# Editing a minibinder against a predicted transcriptional regulator from Eggerthellaceae

Target, a predicted transcriptional regulator from Eggerthellaceae: MENTSLKSQVGSNIARLRTAAGIPQGSFALMVGVSRQYLIDIESGRANPTVDVLERIAGGLDIPIRALFEDF

Starting binder: SLLSEEEARELRAFLRRLDPEIRREIREIALEAVRERPEEARGYPEAGDFEGLVEAALAVMSEEQLQRFFRALRRQPGQARVRWEVAIAVEAR

Structure prediction before any mutation:
Amino acid sequence: MENTSLKSQVGSNIARLRTAAGIPQGSFALMVGVSRQYLIDIESGRANPTVDVLERIAGGLDIPIRALFEDF
Amino acid sequence: SLLSEEEARELRAFLRRLDPEIRREIREIALEAVRERPEEARGYPEAGDFEGLVEAALAVMSEEQLQRFFRALRRQPGQARVRWEVAIAVEAR
């Protein structure tokens, strides 16, 4: 996490974990209760999601929230 | 139907394990959806068949009802595959 923003690193992790699980973006957005565009912005690091949103995302992937912050 | 036979079987098993509070919330949403669009929800089983009610309701839920449905469902831990399979199916309907 040296010079890359936390938002970019977390967003990249979300995209990687979601894709590895085989879940389309639109379906994932519906499942976690965000718009598709907002999920796109989160995964690209353009959005600053709340802890509540990150908890929903981690729950949608069936992982602990700390996993979103690992493997930078 | 909205789900394959295998997907419906998995969903029914998941629904049977729901915590009572979550089940109650989902039942209320499902009843609302079926009552709003009764012709499209034809085939809905009698009262007391929770799993059949949910399956019928998923075909007719509005976007607002789907958001409430998934909000309730997210409170049930585990079974991520079943949850996103349902999300994929309702998005494609």
């Amino acid at each position: 996490m040296e010079n890359t923003s936390l938002k970019s690193q977390v967003g990249s992790n979300i995209a990687r974990l979601r894709t590895a699980a085989g879940i389309p973006q639109g379906s994932f957005a519906l499942m976690v209760g965000v718009s598709r565009q907002y999920l796109i912005d989160i995964e690209s690091g353009r959005a600053n999601p709340t802890v509540d949103v990150l908890e929903r995302i981690a729950g949608g992937l069936d992982i602990p929230i700390r996993a979103l912050f690992e493997d930078f | 139907s909205l789900l394959s036979e295998e997907e419906a079987r998995e969903l029914r098993a998941f629904l049977r394990r729901l915590d009572p509070e979550i089940r109650r919330e989902i039942r209320e949403i499902a009843l609302e959806a079926v009552r709003e669009r009764p012709e499209e929800a034809r085939g809905y089983p009698e009262a007391g068949d929770f799993e059949g009610l949910v399956e019928a309701a998923l075909a007719v839920m509005s976007e607002e009802q789907l958001q409430r449905f998934f909000r309730a469902l997210r409170r049930q831990p585990g079974q991520a595959r079943v949850r996103w399979e349902v999300a994929i199916a309702v998005e494609a309907r």

All structures and effects described here were predicted by computation, and none was checked at the bench.

## Round 1: W84Y

W84Y was predicted to be deleterious. In the parent sequence, W84 on the binder's fifth helix packed against target I23 and M31, but the tyrosine variant could not be placed reliably on the target. Tyrosine is smaller and ends in a ring-bound hydroxyl, so it may have matched this greasy patch less well. W84 stayed.

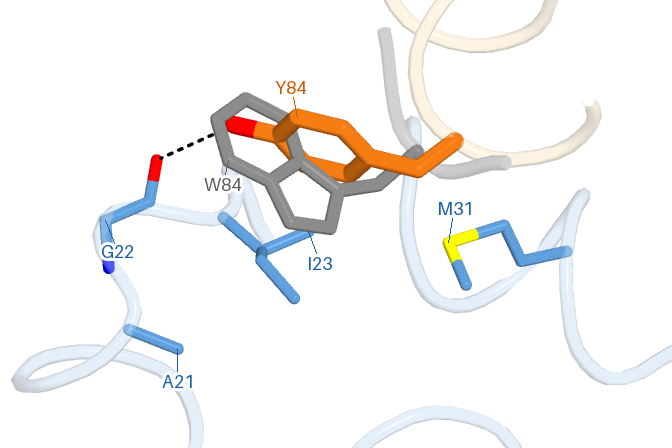
W84Y near target A21, G22, I23 and M31, with the old side chain gray, the new one orange and target residues blue. Each close-up shows one of several predicted models, with close polar atoms joined by dashes; the discussion ignores those that don't recur across predictions.

## Round 2: E91T

Predicted binding was improved by E91T. The glutamate, also on the fifth helix, had rested against target G26 and hydrogen-bonded to the backbone of S27. Threonine gave up the G26 contact but still made a hydrogen bond with S27. A short, neutral hydroxyl side chain probably pairs with this serine at less cost than a long, flexible, charged one. This variant became the parent sequence.

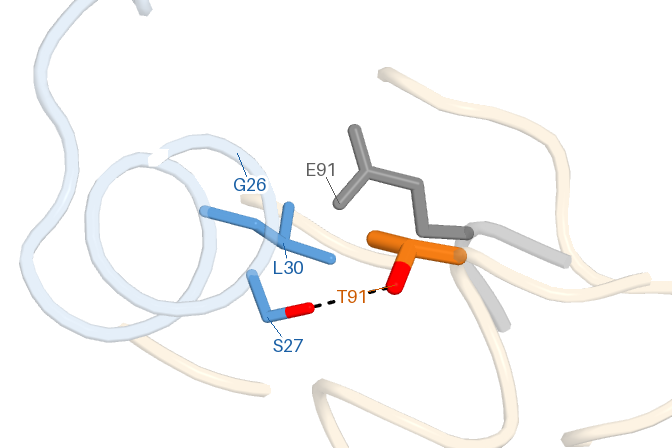
E91T beside target G26, S27 and L30.

## Round 3: R74Y

R74Y was predicted to destabilize the complex. R74, on the binder's fourth helix, had hydrogen-bonded to the backbone of target M31 and packed against V32 and R56, despite sharing R56's positive charge. Tyrosine packed against M31 and V32 and bonded to both backbones, but no longer lay against R56.

Elsewhere, binder W84 gained packing with target A21 and a hydrogen bond to the G60 backbone. However, binder R83 came away from M31, and binder R71 now sat near R56, so a like-charge pairing remained. Those costs may have outweighed the gains, and the edit was dropped.

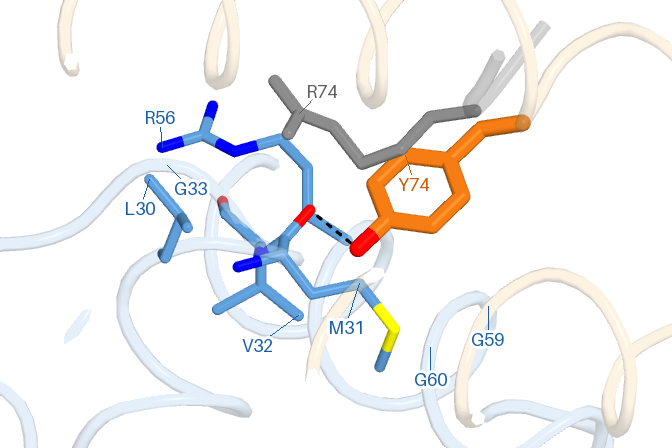
R74Y among target L30, M31, V32, G33, R56, G59 and G60.

## Round 4: A87M

With A87M, predicted binding was sharply reduced. A87, on the fifth helix, had packed directly against target S27, and with methionine no dependable binding mode emerged. Where an alanine's methyl group already touches the partner, there may be little room for anything longer. The parent sequence was kept.

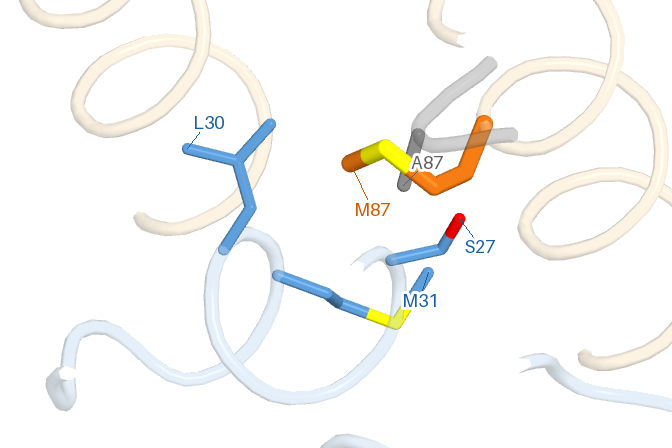
A87M with target S27, L30 and M31.

## Round 5: A87I

A87I was predicted to be strongly deleterious. Alanine's close fit against target S27 gave way to an uncertain placement of the whole binder. Isoleucine branches right next to the backbone, which could crowd the target, and it favors helices less than alanine does. The edit was discarded.

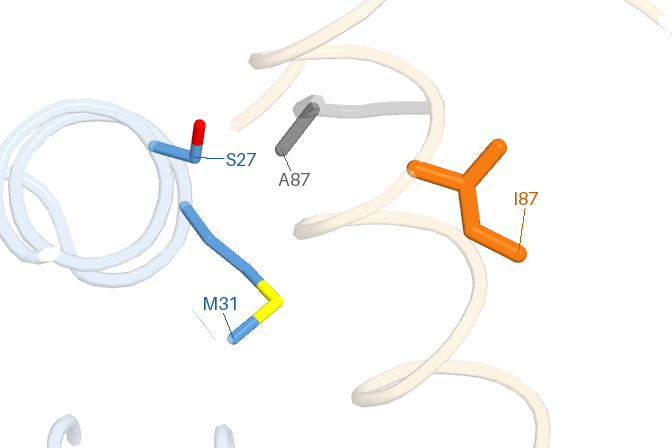
A87I, overlaid on the parent's pose, next to target S27 and M31.

## Round 6: T91F

T91F was predicted to destabilize the complex severely. T91 had hydrogen-bonded to target S27, whereas the phenylalanine variant had no convincing docked arrangement. An aromatic ring with no polar group cannot replace that bond, and its bulk may also have been awkward here. T91 was retained.

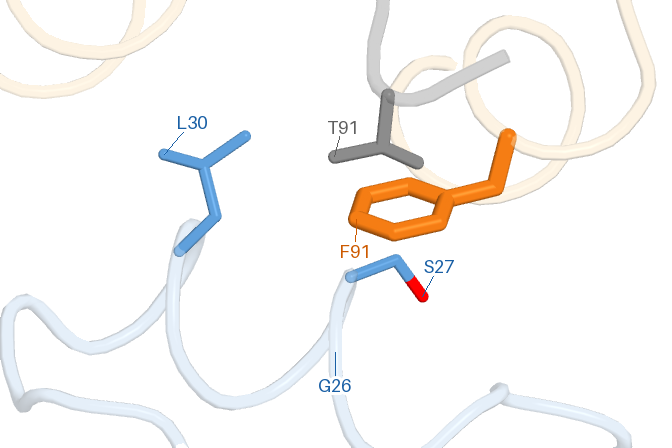
T91F alongside target G26, S27 and L30.

## Round 7: T91L

Predicted binding fell steeply with T91L. Leucine removed the hydroxyl that had engaged target S27, and the binder's position became uncertain. Since both glutamate and threonine gave well-defined complexes, this site seems to need a hydrogen-bonding side chain. The parent sequence stood.

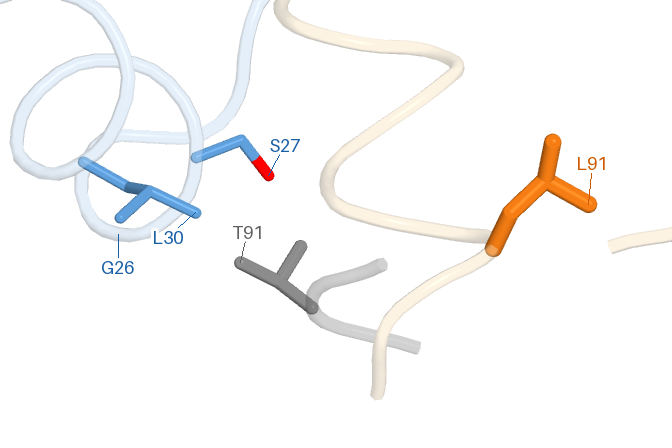
T91L superimposed on the parent's pose, with target G26, S27 and L30.

## Round 8: R74K

R74K was predicted to be highly deleterious. Arginine had bonded to the target's M31 backbone and packed against V32 and R56, while lysine only grazed these residues. Binder R83 also lost its hydrogen bond to the target's G59 backbone, and binder A87 lost contact with S27.

Lysine keeps the charge but lacks arginine's reach and flat, hydrogen-bonding guanidinium group. Those features, more than charge, probably anchored this position. R74 remained.

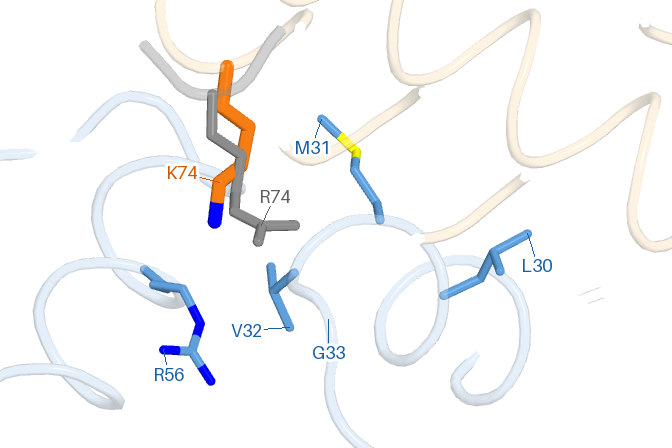
R74K facing target L30, M31, V32, G33 and R56.

## Round 9: F70L

F70L greatly reduced predicted binding. F70, on the fourth helix, had lain across target L30 and M31, and the leucine variant yielded no trustworthy complex. Leucine is hydrophobic too, but probably covers too little of this nonpolar surface. It was not carried forward.

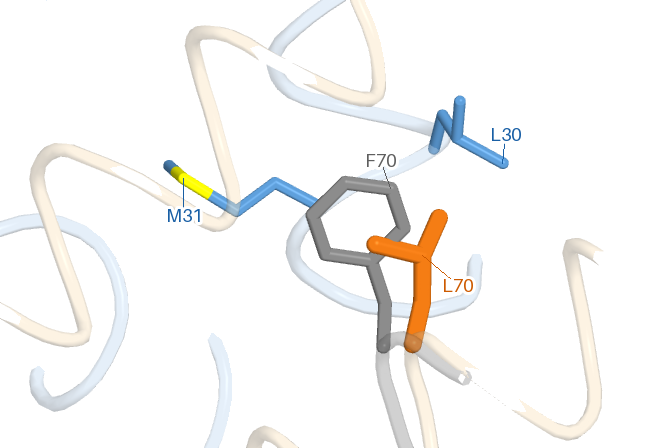
F70L, laid onto the parent's pose, by target L30 and M31.

## Round 10: F70V

F70V was predicted to be strongly destabilizing for the complex. Without the ring that had packed on target L30 and M31, the binder found no clear orientation. Valine is smaller still than leucine, so both results suggest a need for a broad hydrophobic face. F70 stayed.

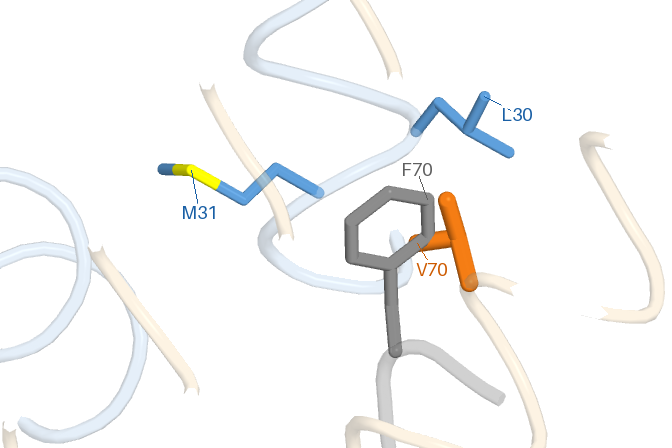
F70V opposite target L30 and M31.

## Round 11: Q79S

Predicted binding was much reduced by Q79S. Q79 sat in the loop before the binder's fifth helix and had no persistent contact with the target, yet the serine variant could not be docked with confidence. The contacts do not explain this, although a change in loop shape is conceivable. The edit was set aside.

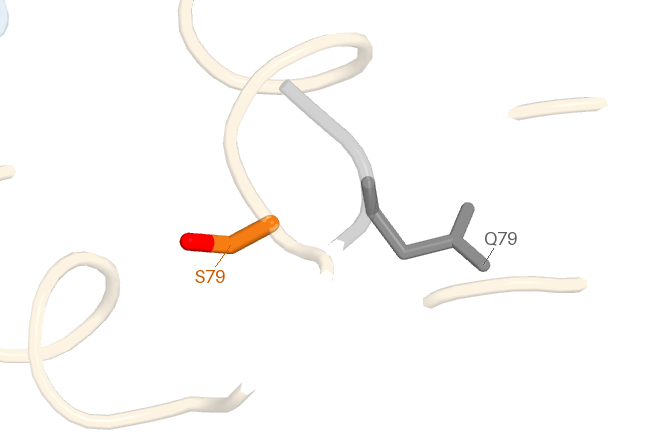
Q79S overlaid on the parent's pose, with no target residue close enough to draw.

## Round 12: A87E

A87E was predicted to be severely deleterious. Alanine had fitted against target S27, while glutamate left the complex poorly defined. A carboxylate can in principle bond to serine, but here it likely brought both bulk and charge into a tight space. Alanine was kept.

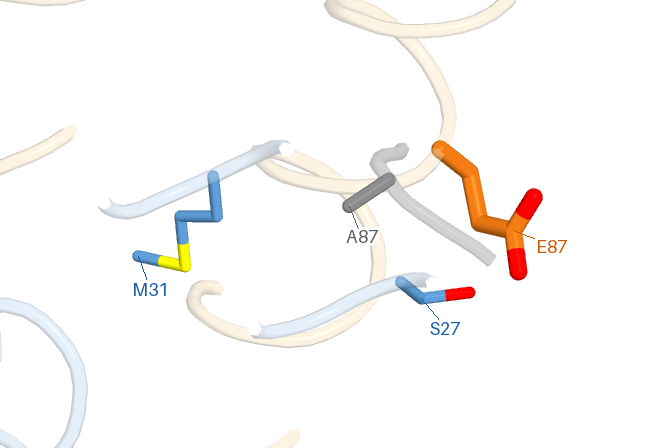
A87E close to target S27 and M31.

## Round 13: W84F

W84F reduced predicted binding. Phenylalanine packed against target I23 and M31, just as tryptophan had. The losses lay nearby: binder A80 left target D62, and binder R83 no longer bonded to the G59 backbone. The shorter side chain may have altered how the helix seated, so covering the hydrophobic patch was apparently not enough. The parent sequence was unchanged.

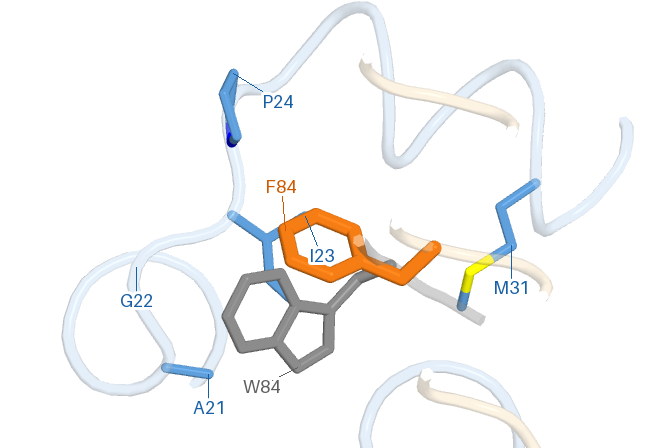
W84F with target A21, G22, I23, P24 and M31.

## Round 14: L66K

L66K was predicted to destabilize the complex substantially. In the parent sequence, L66 on the fourth helix packed against target L30, but lysine gave no credible bound arrangement. Putting a charge into a leucine-to-leucine contact probably cost both packing and desolvation energy. L66 was retained.

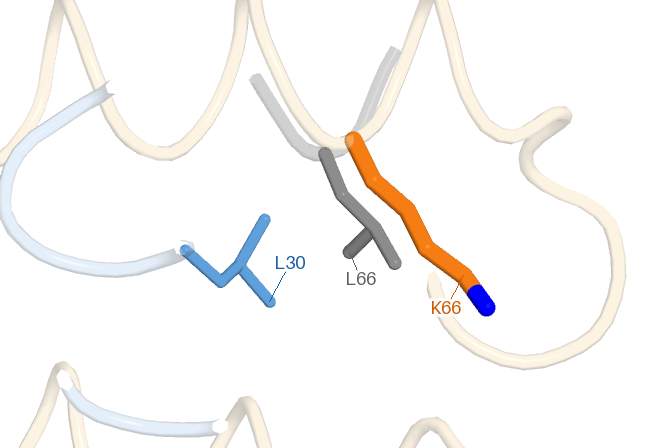
L66K, placed on the parent's pose, beside target L30.

## Round 15: A87N

Predicted binding dropped heavily with A87N. The parent's contact between A87 and target S27 was replaced by an unresolved binding mode. Nonpolar, charged and now neutral polar replacements had all fared badly, which points to size as the likely shared problem. The edit was rejected.

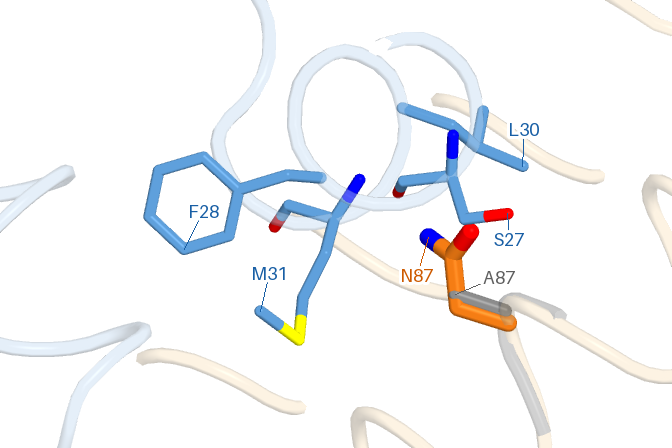
A87N superimposed on the parent's pose, near target S27, F28, L30 and M31.

## Round 16: L66Y

L66Y was predicted to be very deleterious. Leucine had packed against target L30, and with tyrosine the binder had no reliable placement. Taken with the lysine result, this suggests that the site prefers a compact, wholly nonpolar side chain. The parent sequence was kept.

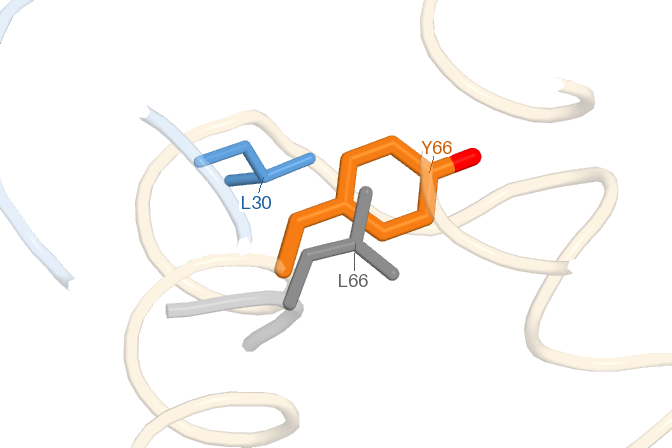
L66Y next to target L30.

## Round 17: A72V

A72V was predicted to be beneficial. Neither alanine nor valine at this fourth-helix position touched the target consistently. Elsewhere, binder R74 gained a hydrogen bond to the target's V32 backbone, and binder W84 gained packing with A21 and a bond to the G60 backbone.

Valine may have adjusted how the binder's helices sat together. That is tentative, since the same W84 contacts had appeared with R74Y without an overall benefit. This variant became the parent sequence.

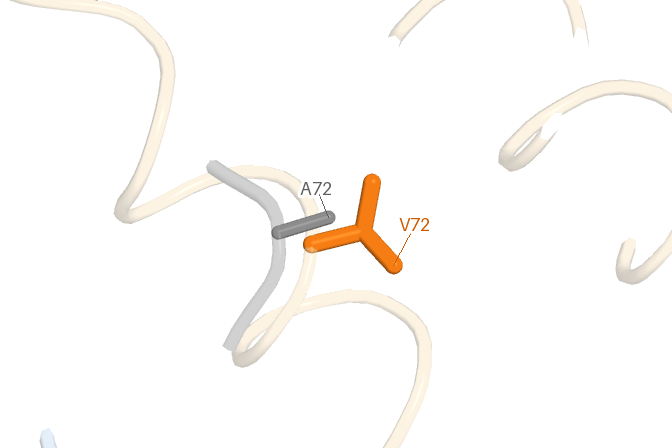
A72V, with no target residue near enough to be shown.

## Round 18: W84R

Predicted binding was greatly improved by W84R. Tryptophan had packed against target A21, I23, M31 and L61 and bonded to the G60 backbone. Arginine gave up A21 and L61, preserved the rest and added a salt bridge to target D62.

Binder Q79 now packed against D62 as well, while binder A80 traded its packing on D62 for a backbone hydrogen bond to it and settled against G60. Binder R74 lost its bond to the V32 backbone. Arginine's aliphatic stem apparently served the hydrophobic patch while its charged tip reached the aspartate, a combination none of the aromatics could offer. The edit was kept.

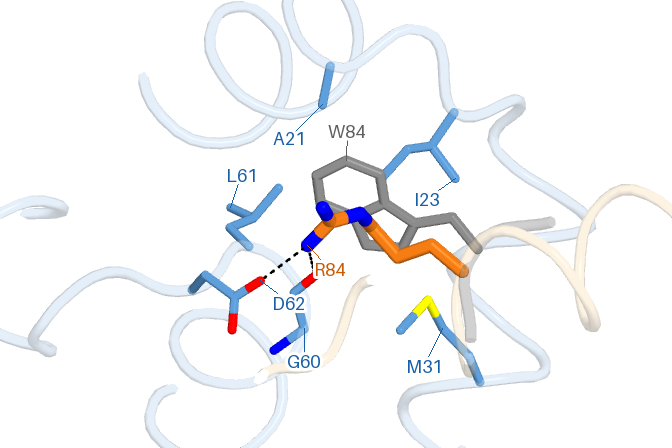
W84R among target A21, I23, M31, G60, L61 and D62.

## The final design and what the target wants

The best design combined E91T, A72V and W84R. Its predicted binding was much better than the starting binder's, and its interface was modelled with confidence.

Final binder: SLLSEEEARELRAFLRRLDPEIRREIREIALEAVRERPEEARGYPEAGDFEGLVEAALAVMSEEQLQRFFRVLRRQPGQARVRREVAIAVTAR

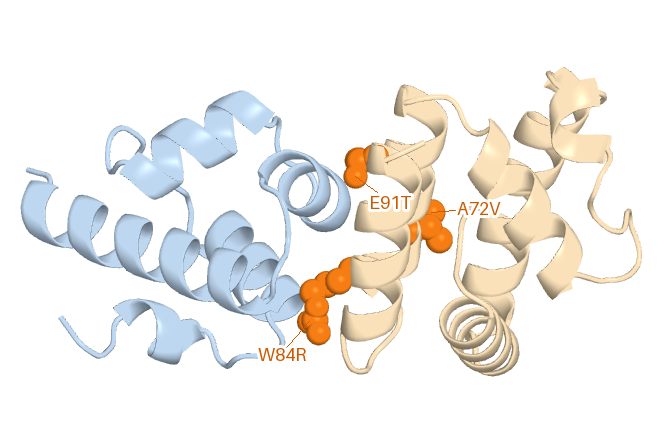
The final complex, with the target pale blue, the binder pale orange and the side chains that differ from the start as orange spheres.

The predictions favor a hydrophobic center over target L30 and M31, supplied by a compact leucine at binder position 66 and a broad phenylalanine at 70. Binder R83 added packing on M31, and I88 covered target I23 and P24, though neither was varied.

Around that center, they favor arginine at binder positions 84 and 74. R84 crossed target I23 and M31 to reach the G60 backbone and D62, which binder Q79 and A80 also engaged. R74 bonded to the M31 backbone and was preferred to lysine or tyrosine despite the nearby target R56. Opposite target S27, the preference is for small side chains: alanine at 87 and a hydrogen-bonding threonine at 91. Valine at 72 seems to help indirectly.

The predictions argue against enlarging binder position 87, shrinking 70, putting lysine or tyrosine at 66, making 91 purely hydrophobic or using smaller aromatics at 84. They also disfavor serine at 79, a reminder that a residue with no steady target contact is not necessarily free to change.